Interviewer: The target is a prevent-host-death family protein from Nocardia: MHFEEFRAVGALDEEIAADLADVASRYGSYVTISCHGRTVHALVLPMCWDVLQIRAGDLVTVITERGHRPSNDEDRRALQDFVDSFHRLTTPRRAVALQ

The starting binder is an antibody Fv: VH: EVQLVESGGSVVQPGRALRLSCAASGITLSEHNMYWVRQAPGKGLEWLGYISPSGSYRYYADSVKGRFTISRDNSKNTLYLQMNSLRIEDTAVYYCAKIVVYISKDDYEMDVWGQGTTVTVSS VL: QSVLTQPRSVSGSPGQSVTISCTGTSSYIGELVAVSWYQQHPGKAPKFMIYDVSNRASGVPDRFSGSKSGNTASLIISGLQAEDEADYYCSSFLFPYSIVFGGGTQLTVL

This is the structural model for those sequences.
């Protein structure tokens, strides 16, 4: 089991939720994301992303567990990819362009 | 009290159209994904599709795609199912529902199902 | 055919335990997620019993429980009573945008 807790840089929308679910789908790990006391399976995000009510600055927790390839550290890789994708996808386009 | 009430079910001939309504009370539909599910006589439950809170995103089961349209009027707290080109196999009880697909530690989110409205397609 | 397979029927005597299984077919991608269980008596709407595998809905007796192992979910009914005679459906999320129901299991209380 691996987890990361962080402050969101931006909100979700349907497109971001679908992209995050796609990231999770690449792994055999069980991936969950939590905010405001609600937890969603990452694969279900396209259907219910808005119940998390994620806004910039909110505390978000992502957990990965039960990866199918323990020797390949699948849970840790899934966590890193999902969290990195979360930050990339929720960063405002204008702010990224100015870097 | 949270309640969903379906209406508009009737007996119609194949090829006809019918619109079902789902009126909500005790729950604000604009805050939730809403679903349509049907059950043919003596058969199991079949998910038909869903609509997002704003109505901007709609998805349908292959069995009804292109023939059925889900819509909502949030100002009337009402969900609709427009059924076109009805077939005999569309004969069923039709339910509207709020279906919970997530975990809540601090909120008691519950499915809410209507009692159903019956559509019979026969010649 | 559903992508979720349930036994057509199960039976038990009052006071005994029964288990109803729900298994993803080869068409189901990955582990079952967001599994719910519904009870349906004849002529009635489905009643929400279990959500997210093992959580009982409000007002559901403790004798109803749920579990999951990999691609198979189970509804366990202990202390079987006459009113438990009904049809039972599982549901799961099917990536990316669908909910699927199992074919249903008829429980008979002998």
């Amino acid at each position: 089991m691996h987890f990361e807790e962080f402050r969101a840089v931006g909100a979700l929308d349907e497109e971001i939720a679908a992209d995050l679910a796609d990231v999770a789908s690449r792994y055999g790990s069980y991936v969950t994301i939590s905010c405001h006391g609600r937890t969603v399976h990452a694969l279900v995000l396209p259907m219910c992303w808005d119940v998390l009510q994620i806004r910039a600055g909110d505390l978000v927790t992502v957990i990965t567990e039960r990866g199918h390839r323990p020797s390949n550290d699948e849970d840790r890789r899934a966590l890193q990819d999902f969290v990195d994708s979360f930050h990339r996808l929720t960063t405002p386009r204008r702010a990224v362009a100015l870097q | 009290e949270v309640q969903l009430v379906e209406s508009g079910g009737s007996v119609v001939q194949p090829g006809r159209a019918l619109r079902l309504s789902c009126a909500a009370s005790g729950i604000t539909l604009s805050e939730h994904n809403m679903y349509w599910v049907r059950q043919a006589p003596g058969k199991g439950l079949e998910w038909l599709g869903y609509i997002s809170p704003s109505g901007s995103y709609r998805y349908y089961a292959d069995s009804v795609k292109g023939r059925f349209t889900i819509s909502r009027d949030n100002s009337k707290n009402t969900l609709y199912l427009q059924m076109n080109s009805l077939r005999i196999e569309d004969t069923a009880v039709y339910y509207c529902a709020k279906i919970v697909v997530y975990i809540s530690k601090d909120d008691y989110e519950m499915d809410v199902w209507g009692q159903g409205t019956t559509v019979t397609v026969s010649s | 055919q559903s992508v979720l397979t349930q036994p057509r029927s199960v039976s038990g005597s009052p006071g005994q335990s029964v288990t109803i299984s729900c298994t993803g077919t080869s068409s189901y991608i990955g582990e079952l997620v967001a599994v719910s269980w519904y009870q349906q008596h004849p002529g009635k709407a489905p009643k929400f019993m279990i959500y997210d595998v093992s959580n009982r809905a409000s007002g559901v007796p403790d004798r109803f429980s749920g579990s999951k192992s990999g691609n198979t979910a189970s509804l366990i009914i202990s202390g079987l009573q006459a009113e438990d005679e009904a049809d039972y459906y599982c549901s799961s999320f099917l990536f990316p945008y669908s909910i699927v129901f199992g074919g249903g299991t008829q429980l008979t209380v002998l």

Where do they meet?

Designer: Every structure and outcome here is computed, and none is measured. Numbering runs sequentially along each chain rather than by an antibody scheme. Binder residues are labelled heavy or light; the others are the target's.

Target Met47 is surrounded by heavy Tyr35 and Tyr50 and light Phe93 and Ile99, while heavy Asn33 hydrogen-bonds to its backbone. Target Leu43, Val44 and Pro46 extend this hydrophobic patch. Heavy CDR3 follows the target strand around Arg38 and Thr39, and heavy CDR2 reaches target Glu14.

Interviewer: Call the best design so far the reference. Is heavy Y50F a favourable replacement?

Designer: It is predicted to be neutral. This CDR2 ring rests against Met47 with or without its hydroxyl, although heavy Tyr35 loses its own contact there. The starting design remains the reference.

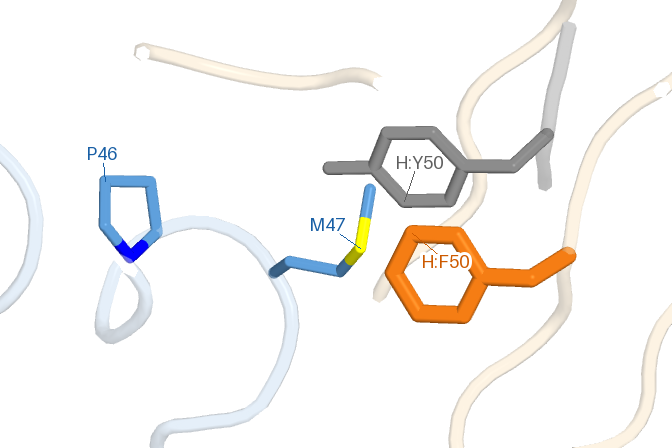
Heavy Y50F beside target Pro46 and Met47, with the old side chain gray, the new one orange and target residues blue. In every panel, a dashed line is a polar contact in that particular model; only those that persist from model to model count as bonds in the text.

Interviewer: Where does the candidate with heavy Y102N + light V33P land?

Designer: On par in the predictions, so neither is kept. Heavy Tyr102 lies against Val40 and Val51, whereas asparagine meets Arg38 and hydrogen-bonds to the Thr39 backbone. In light CDR1, proline preserves valine's contact with His41. Gains and losses may roughly cancel.

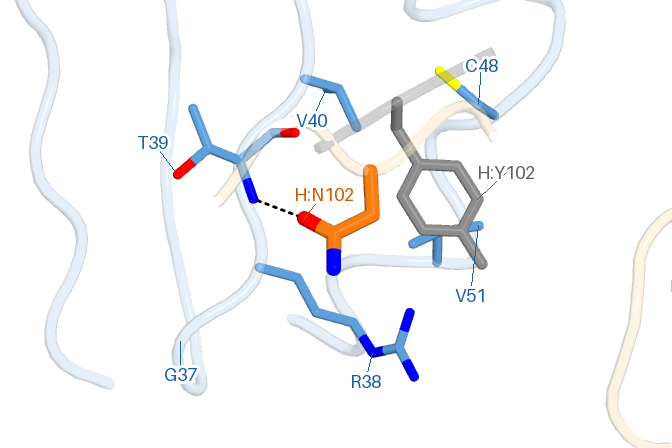
Heavy Y102N near target Arg38, Thr39, Val40 and Val51.

Interviewer: What would you anticipate from heavy V101L + light G30R?

Designer: A large predicted improvement, making this the reference. In heavy CDR3, leucine keeps valine's contacts with Val44 and Cys48 and also reaches Met47, plausibly filling the hydrophobic patch better. Light position 30 has no stable contact before or after, though light Asp52 gains a hydrogen bond to target Tyr30 and light Pro96 meets Pro46. Neither replacement can take sole credit.

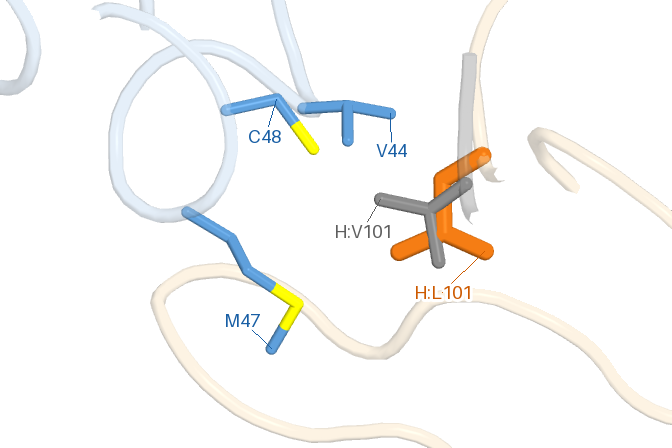
Heavy V101L with target Val44, Met47 and Cys48.

Interviewer: Does heavy P53S + heavy L101R bind more tightly than that reference?

Designer: No, far less tightly in the model. Serine in CDR2 only grazes Asp50, which proline rests against. Arginine loses leucine's contact with Met47 and merely brushes Val44 and Cys48. A charge probably suits this nonpolar patch poorly, but either replacement could contribute.

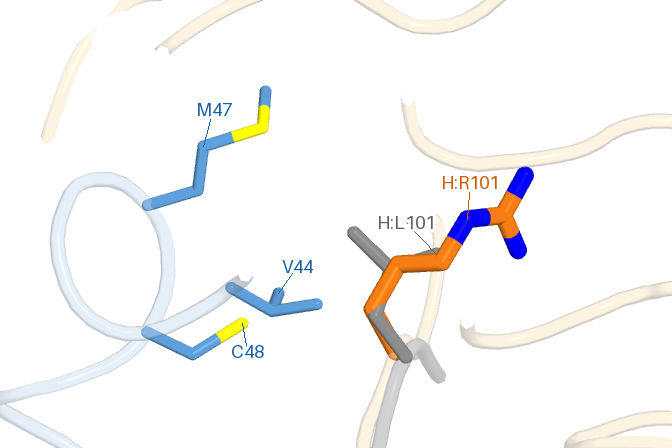
Heavy L101R with target Val44, Met47 and Cys48.

Interviewer: After heavy I103E + light P96L, does the binder attach better?

Designer: No, it is predicted to attach far less well. Heavy Ile103's backbone hydrogen bond to Thr39 disappears, and glutamate just skims Val51. Light position 96 trades Pro46 for Ala21 as the binder shifts, and heavy Tyr35 leaves Met47. The damage cannot be assigned to one replacement.

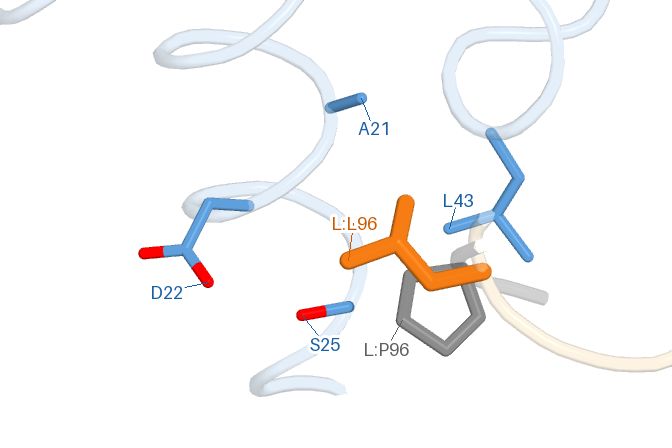
Light P96L near target Ala21, Asp22, Ser25 and Leu43, with the old binder overlaid on the new pose.

Interviewer: Is heavy E109M favourable?

Designer: Neither favourable nor harmful, by prediction, and the reference stays. This CDR3 glutamate forms a salt bridge with Arg38, while methionine finds no lasting partner. The bridge appears dispensable, perhaps because pairing charges barely repays the cost of removing their water.

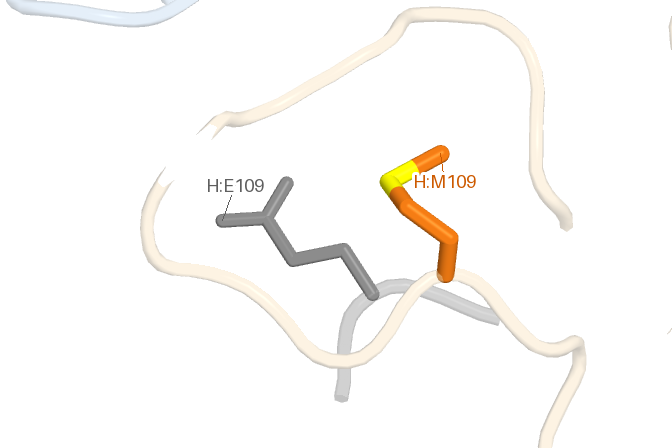
Heavy E109M, with the old binder overlaid on the new pose and no target residue close enough to draw.

Interviewer: Where does heavy Y102L + light F93M land?

Designer: Far below the reference in the predictions. Heavy Tyr102 contacts Arg38, Val40 and Val51, and light Phe93 covers Leu43, Val44 and Met47. Removing both rings may cost too much packing, but this candidate cannot be placed reliably on the target, so its contacts are unknown.

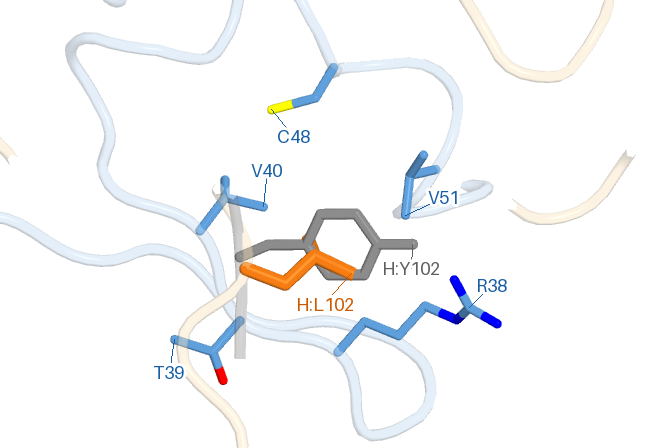
Heavy Y102L with target Arg38, Val40, Cys48 and Val51.

Interviewer: What do you expect from heavy K105L + light S98V?

Designer: A large decline in predicted binding. Heavy position 105 keeps its backbone hydrogen bond to Gly37 but loses lysine's packing there. Light position 98, in CDR3, only brushes Met47 either way. These small differences do not explain so large a drop.

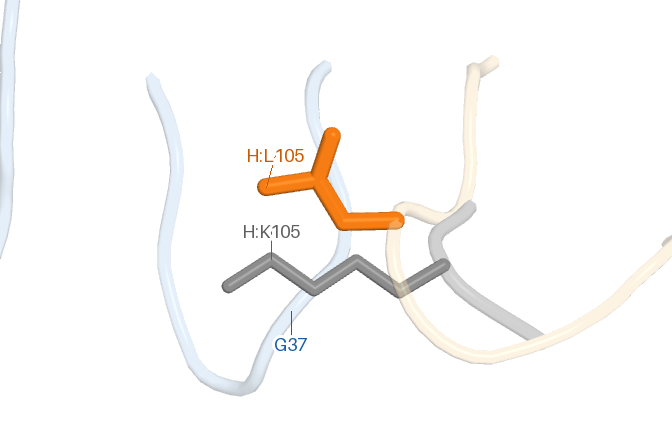
Heavy K105L beside target Gly37.

Interviewer: Does light I99N bind more tightly?

Designer: No, the modelled binding is far weaker. This CDR3 isoleucine sits against Met47, which asparagine hardly reaches. Light Pro96 also leaves Pro46, although light Phe95 gains Leu43. A polar amide is probably a poor neighbour for the hydrophobic cluster around Met47.

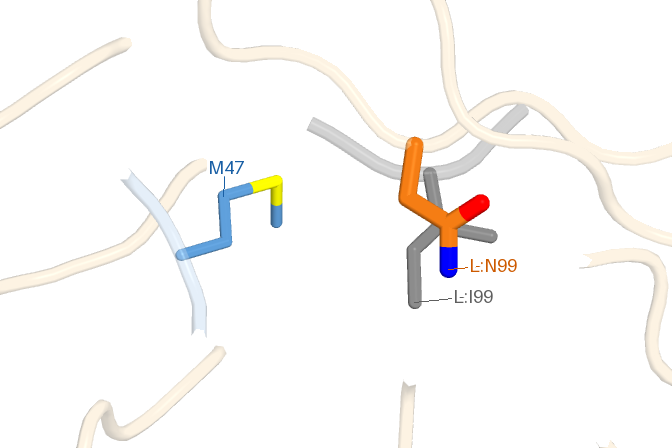
Light I99N beside target Met47.

Interviewer: With heavy Y57K + light F93Y, does it attach better?

Designer: No, about as before in the model, so neither carries forward. Lysine in heavy CDR2 keeps tyrosine's contact with Glu14 but loses Trp49. Light Tyr93 retains phenylalanine's contacts and adds a hydrogen bond to the Leu43 backbone, while light Ile99 loses Met47. These effects may offset each other.

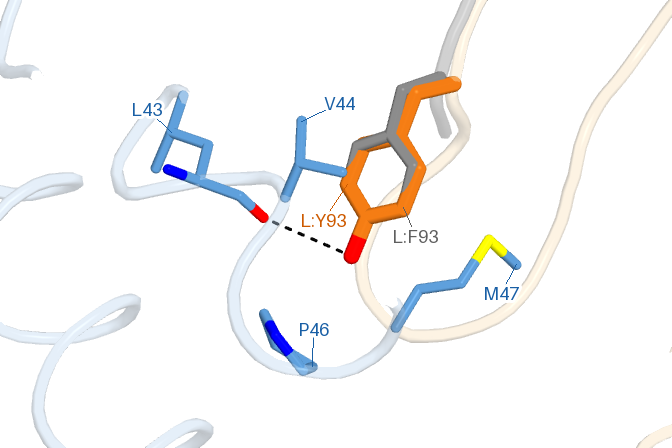
Light F93Y with target Leu43, Val44, Pro46 and Met47.

Interviewer: Is light F93Y + light F95Y a favourable pair?

Designer: It is computed to be neutral, leaving the reference unchanged. Light Tyr93 again bonds to the Leu43 backbone, and the ring at light position 95 moves from Ala21 to Pro46. The hydroxyls seem tolerated, but the extra hydrogen bond brings no evident net gain.

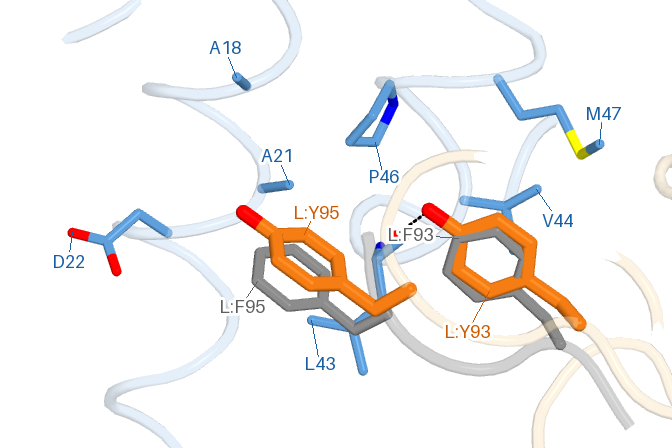
Light F93Y + light F95Y near target Ala21, Leu43, Pro46 and Met47.

Interviewer: Where does heavy Y59F + light S98L land?

Designer: Below the reference, by prediction. Without its hydroxyl, heavy position 59 in CDR2 loses its hydrogen bond to Glu14 and has no persistent contact. Light Leu98 grazes Met47 as serine does, and light Pro96 leaves Pro46. The lost bond or the bulkier leucine could be responsible.

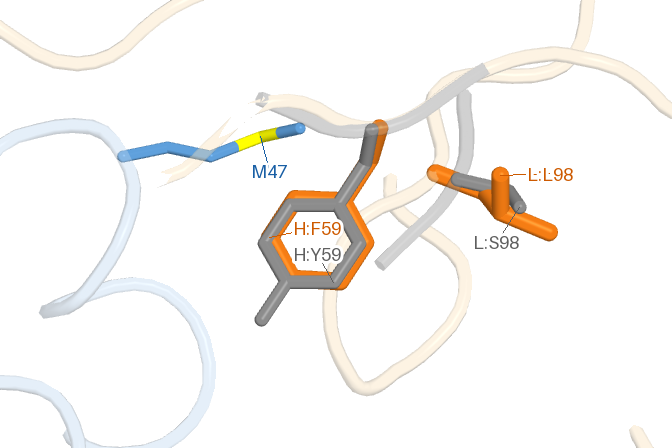
Heavy Y59F + light S98L with target Met47, the old binder overlaid on the new pose.

Interviewer: What would you anticipate from heavy I103P?

Designer: A predicted improvement, and it becomes the reference. The backbone hydrogen bond to Thr39 gives way to one with Arg38, and the binder shifts. Heavy Ser54 takes over from heavy Tyr59 in bonding to Glu14, while heavy Tyr57 trades Trp49 for Ala18. Proline restricts the backbone, which may favour this arrangement.

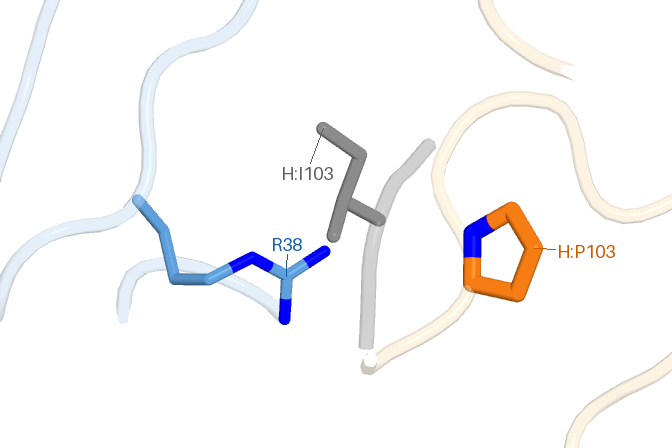
Heavy I103P beside target Arg38, with the old binder overlaid on the new pose.

Interviewer: Does light L32W + light V33I bind more tightly than this reference?

Designer: No, less tightly in the model. Light Leu32 skims target Tyr30, whereas tryptophan has no stable partner. Isoleucine keeps valine's contact with His41 and adds Leu43 and Val44. However, light Glu31 loses target Tyr30 and its salt bridge with Arg66, and heavy Tyr102 loses a hydrogen bond to the His41 backbone. Those losses may outweigh the added packing.

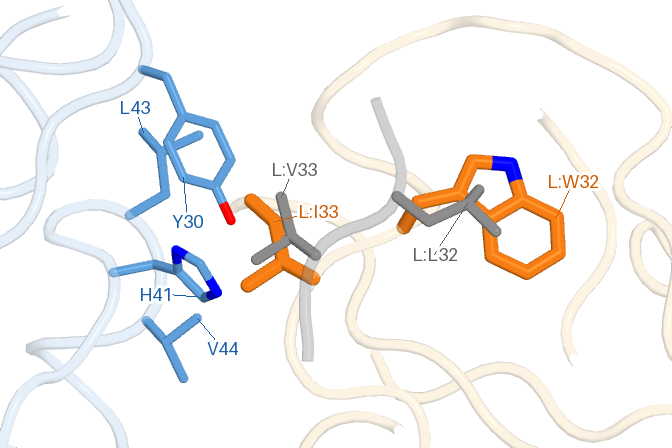
Light L32W + light V33I near target Tyr30, His41, Leu43 and Val44.

Interviewer: After heavy P103K + light S98T, does it attach better?

Designer: Yes, it is predicted to attach better, and both enter the reference. Lysine gives up proline's backbone bond to Arg38 and only brushes Arg38 and Val51. Light position 98 has no lasting contact before or after, and heavy Leu101 loses Val44. The contacts do not explain the gain or show which replacement supplies it.

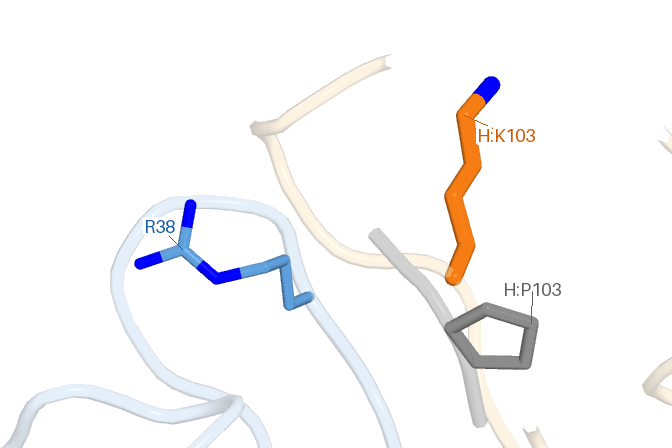
Heavy P103K beside target Arg38.

Interviewer: Is light E31R favourable?

Designer: No, it is predicted to be strongly unfavourable. This CDR1 glutamate lies against target Tyr30 and forms a salt bridge with Arg66. Arginine instead contacts Gly28 and hydrogen-bonds to the backbones of Tyr27 and Ser29. The binder shifts, breaking the bonds from heavy Asn33 to Met47 and from heavy Ser54 to Glu14. Reversing the charge near Arg66 plausibly drives the disruption.

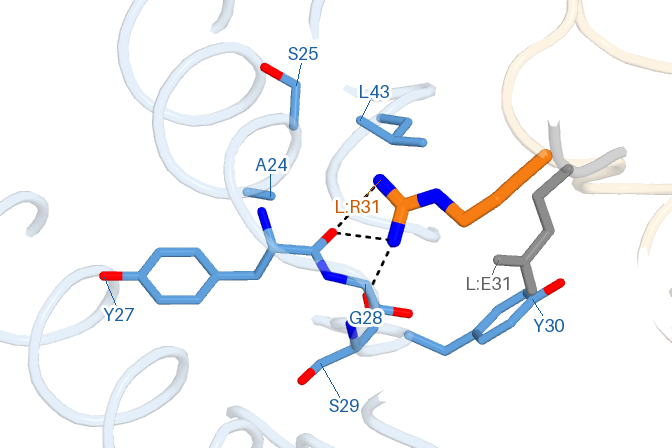
Light E31R near target Tyr27, Gly28, Ser29 and Tyr30, with the old binder overlaid on the new pose.

Interviewer: Which candidate is best overall?

Designer: The one carrying heavy V101L + heavy I103K + light G30R + light S98T relative to the start. It is predicted to bind far better than the starting design, with a confidently modelled interface: VH: EVQLVESGGSVVQPGRALRLSCAASGITLSEHNMYWVRQAPGKGLEWLGYISPSGSYRYYADSVKGRFTISRDNSKNTLYLQMNSLRIEDTAVYYCAKIVLYKSKDDYEMDVWGQGTTVTVSS VL: QSVLTQPRSVSGSPGQSVTISCTGTSSYIRELVAVSWYQQHPGKAPKFMIYDVSNRASGVPDRFSGSKSGNTASLIISGLQAEDEADYYCSSFLFPYTIVFGGGTQLTVL

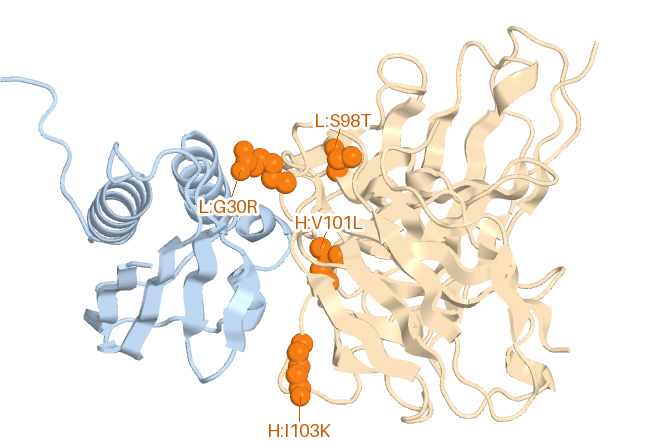
The final complex, with the target pale blue, the binder pale orange and side chains that differ from the start as orange spheres.

Interviewer: What does this target want from a binder?

Designer: The predictions favour hydrophobic cover for target Met47 and its neighbours, from heavy Tyr35, Tyr50 and Leu101 and light Phe93, Phe95 and Tyr97. Either phenylalanine or tyrosine appears acceptable at heavy 50 and light 93 and 95. Heavy Tyr102 extends that cover to Val40, Val44 and Cys48, although asparagine is tolerated there in an early pairing.

Around this core, they favour matched polar partners: heavy Asn33 for the Met47 backbone, heavy CDR2 hydroxyls such as Ser52 and Ser54 for Glu14, and acidic light Glu31 for Arg66. At heavy 103, proline is preferred to isoleucine, and lysine together with light Thr98 does better still.

They argue against asparagine at light 99 and arginine at light 31. From paired replacements, and so less certainly, they also discourage arginine at heavy 101, glutamate at heavy 103, valine or leucine at light 98, added bulk at light 32 and 33, and removing the rings at heavy 102 and light 93 together.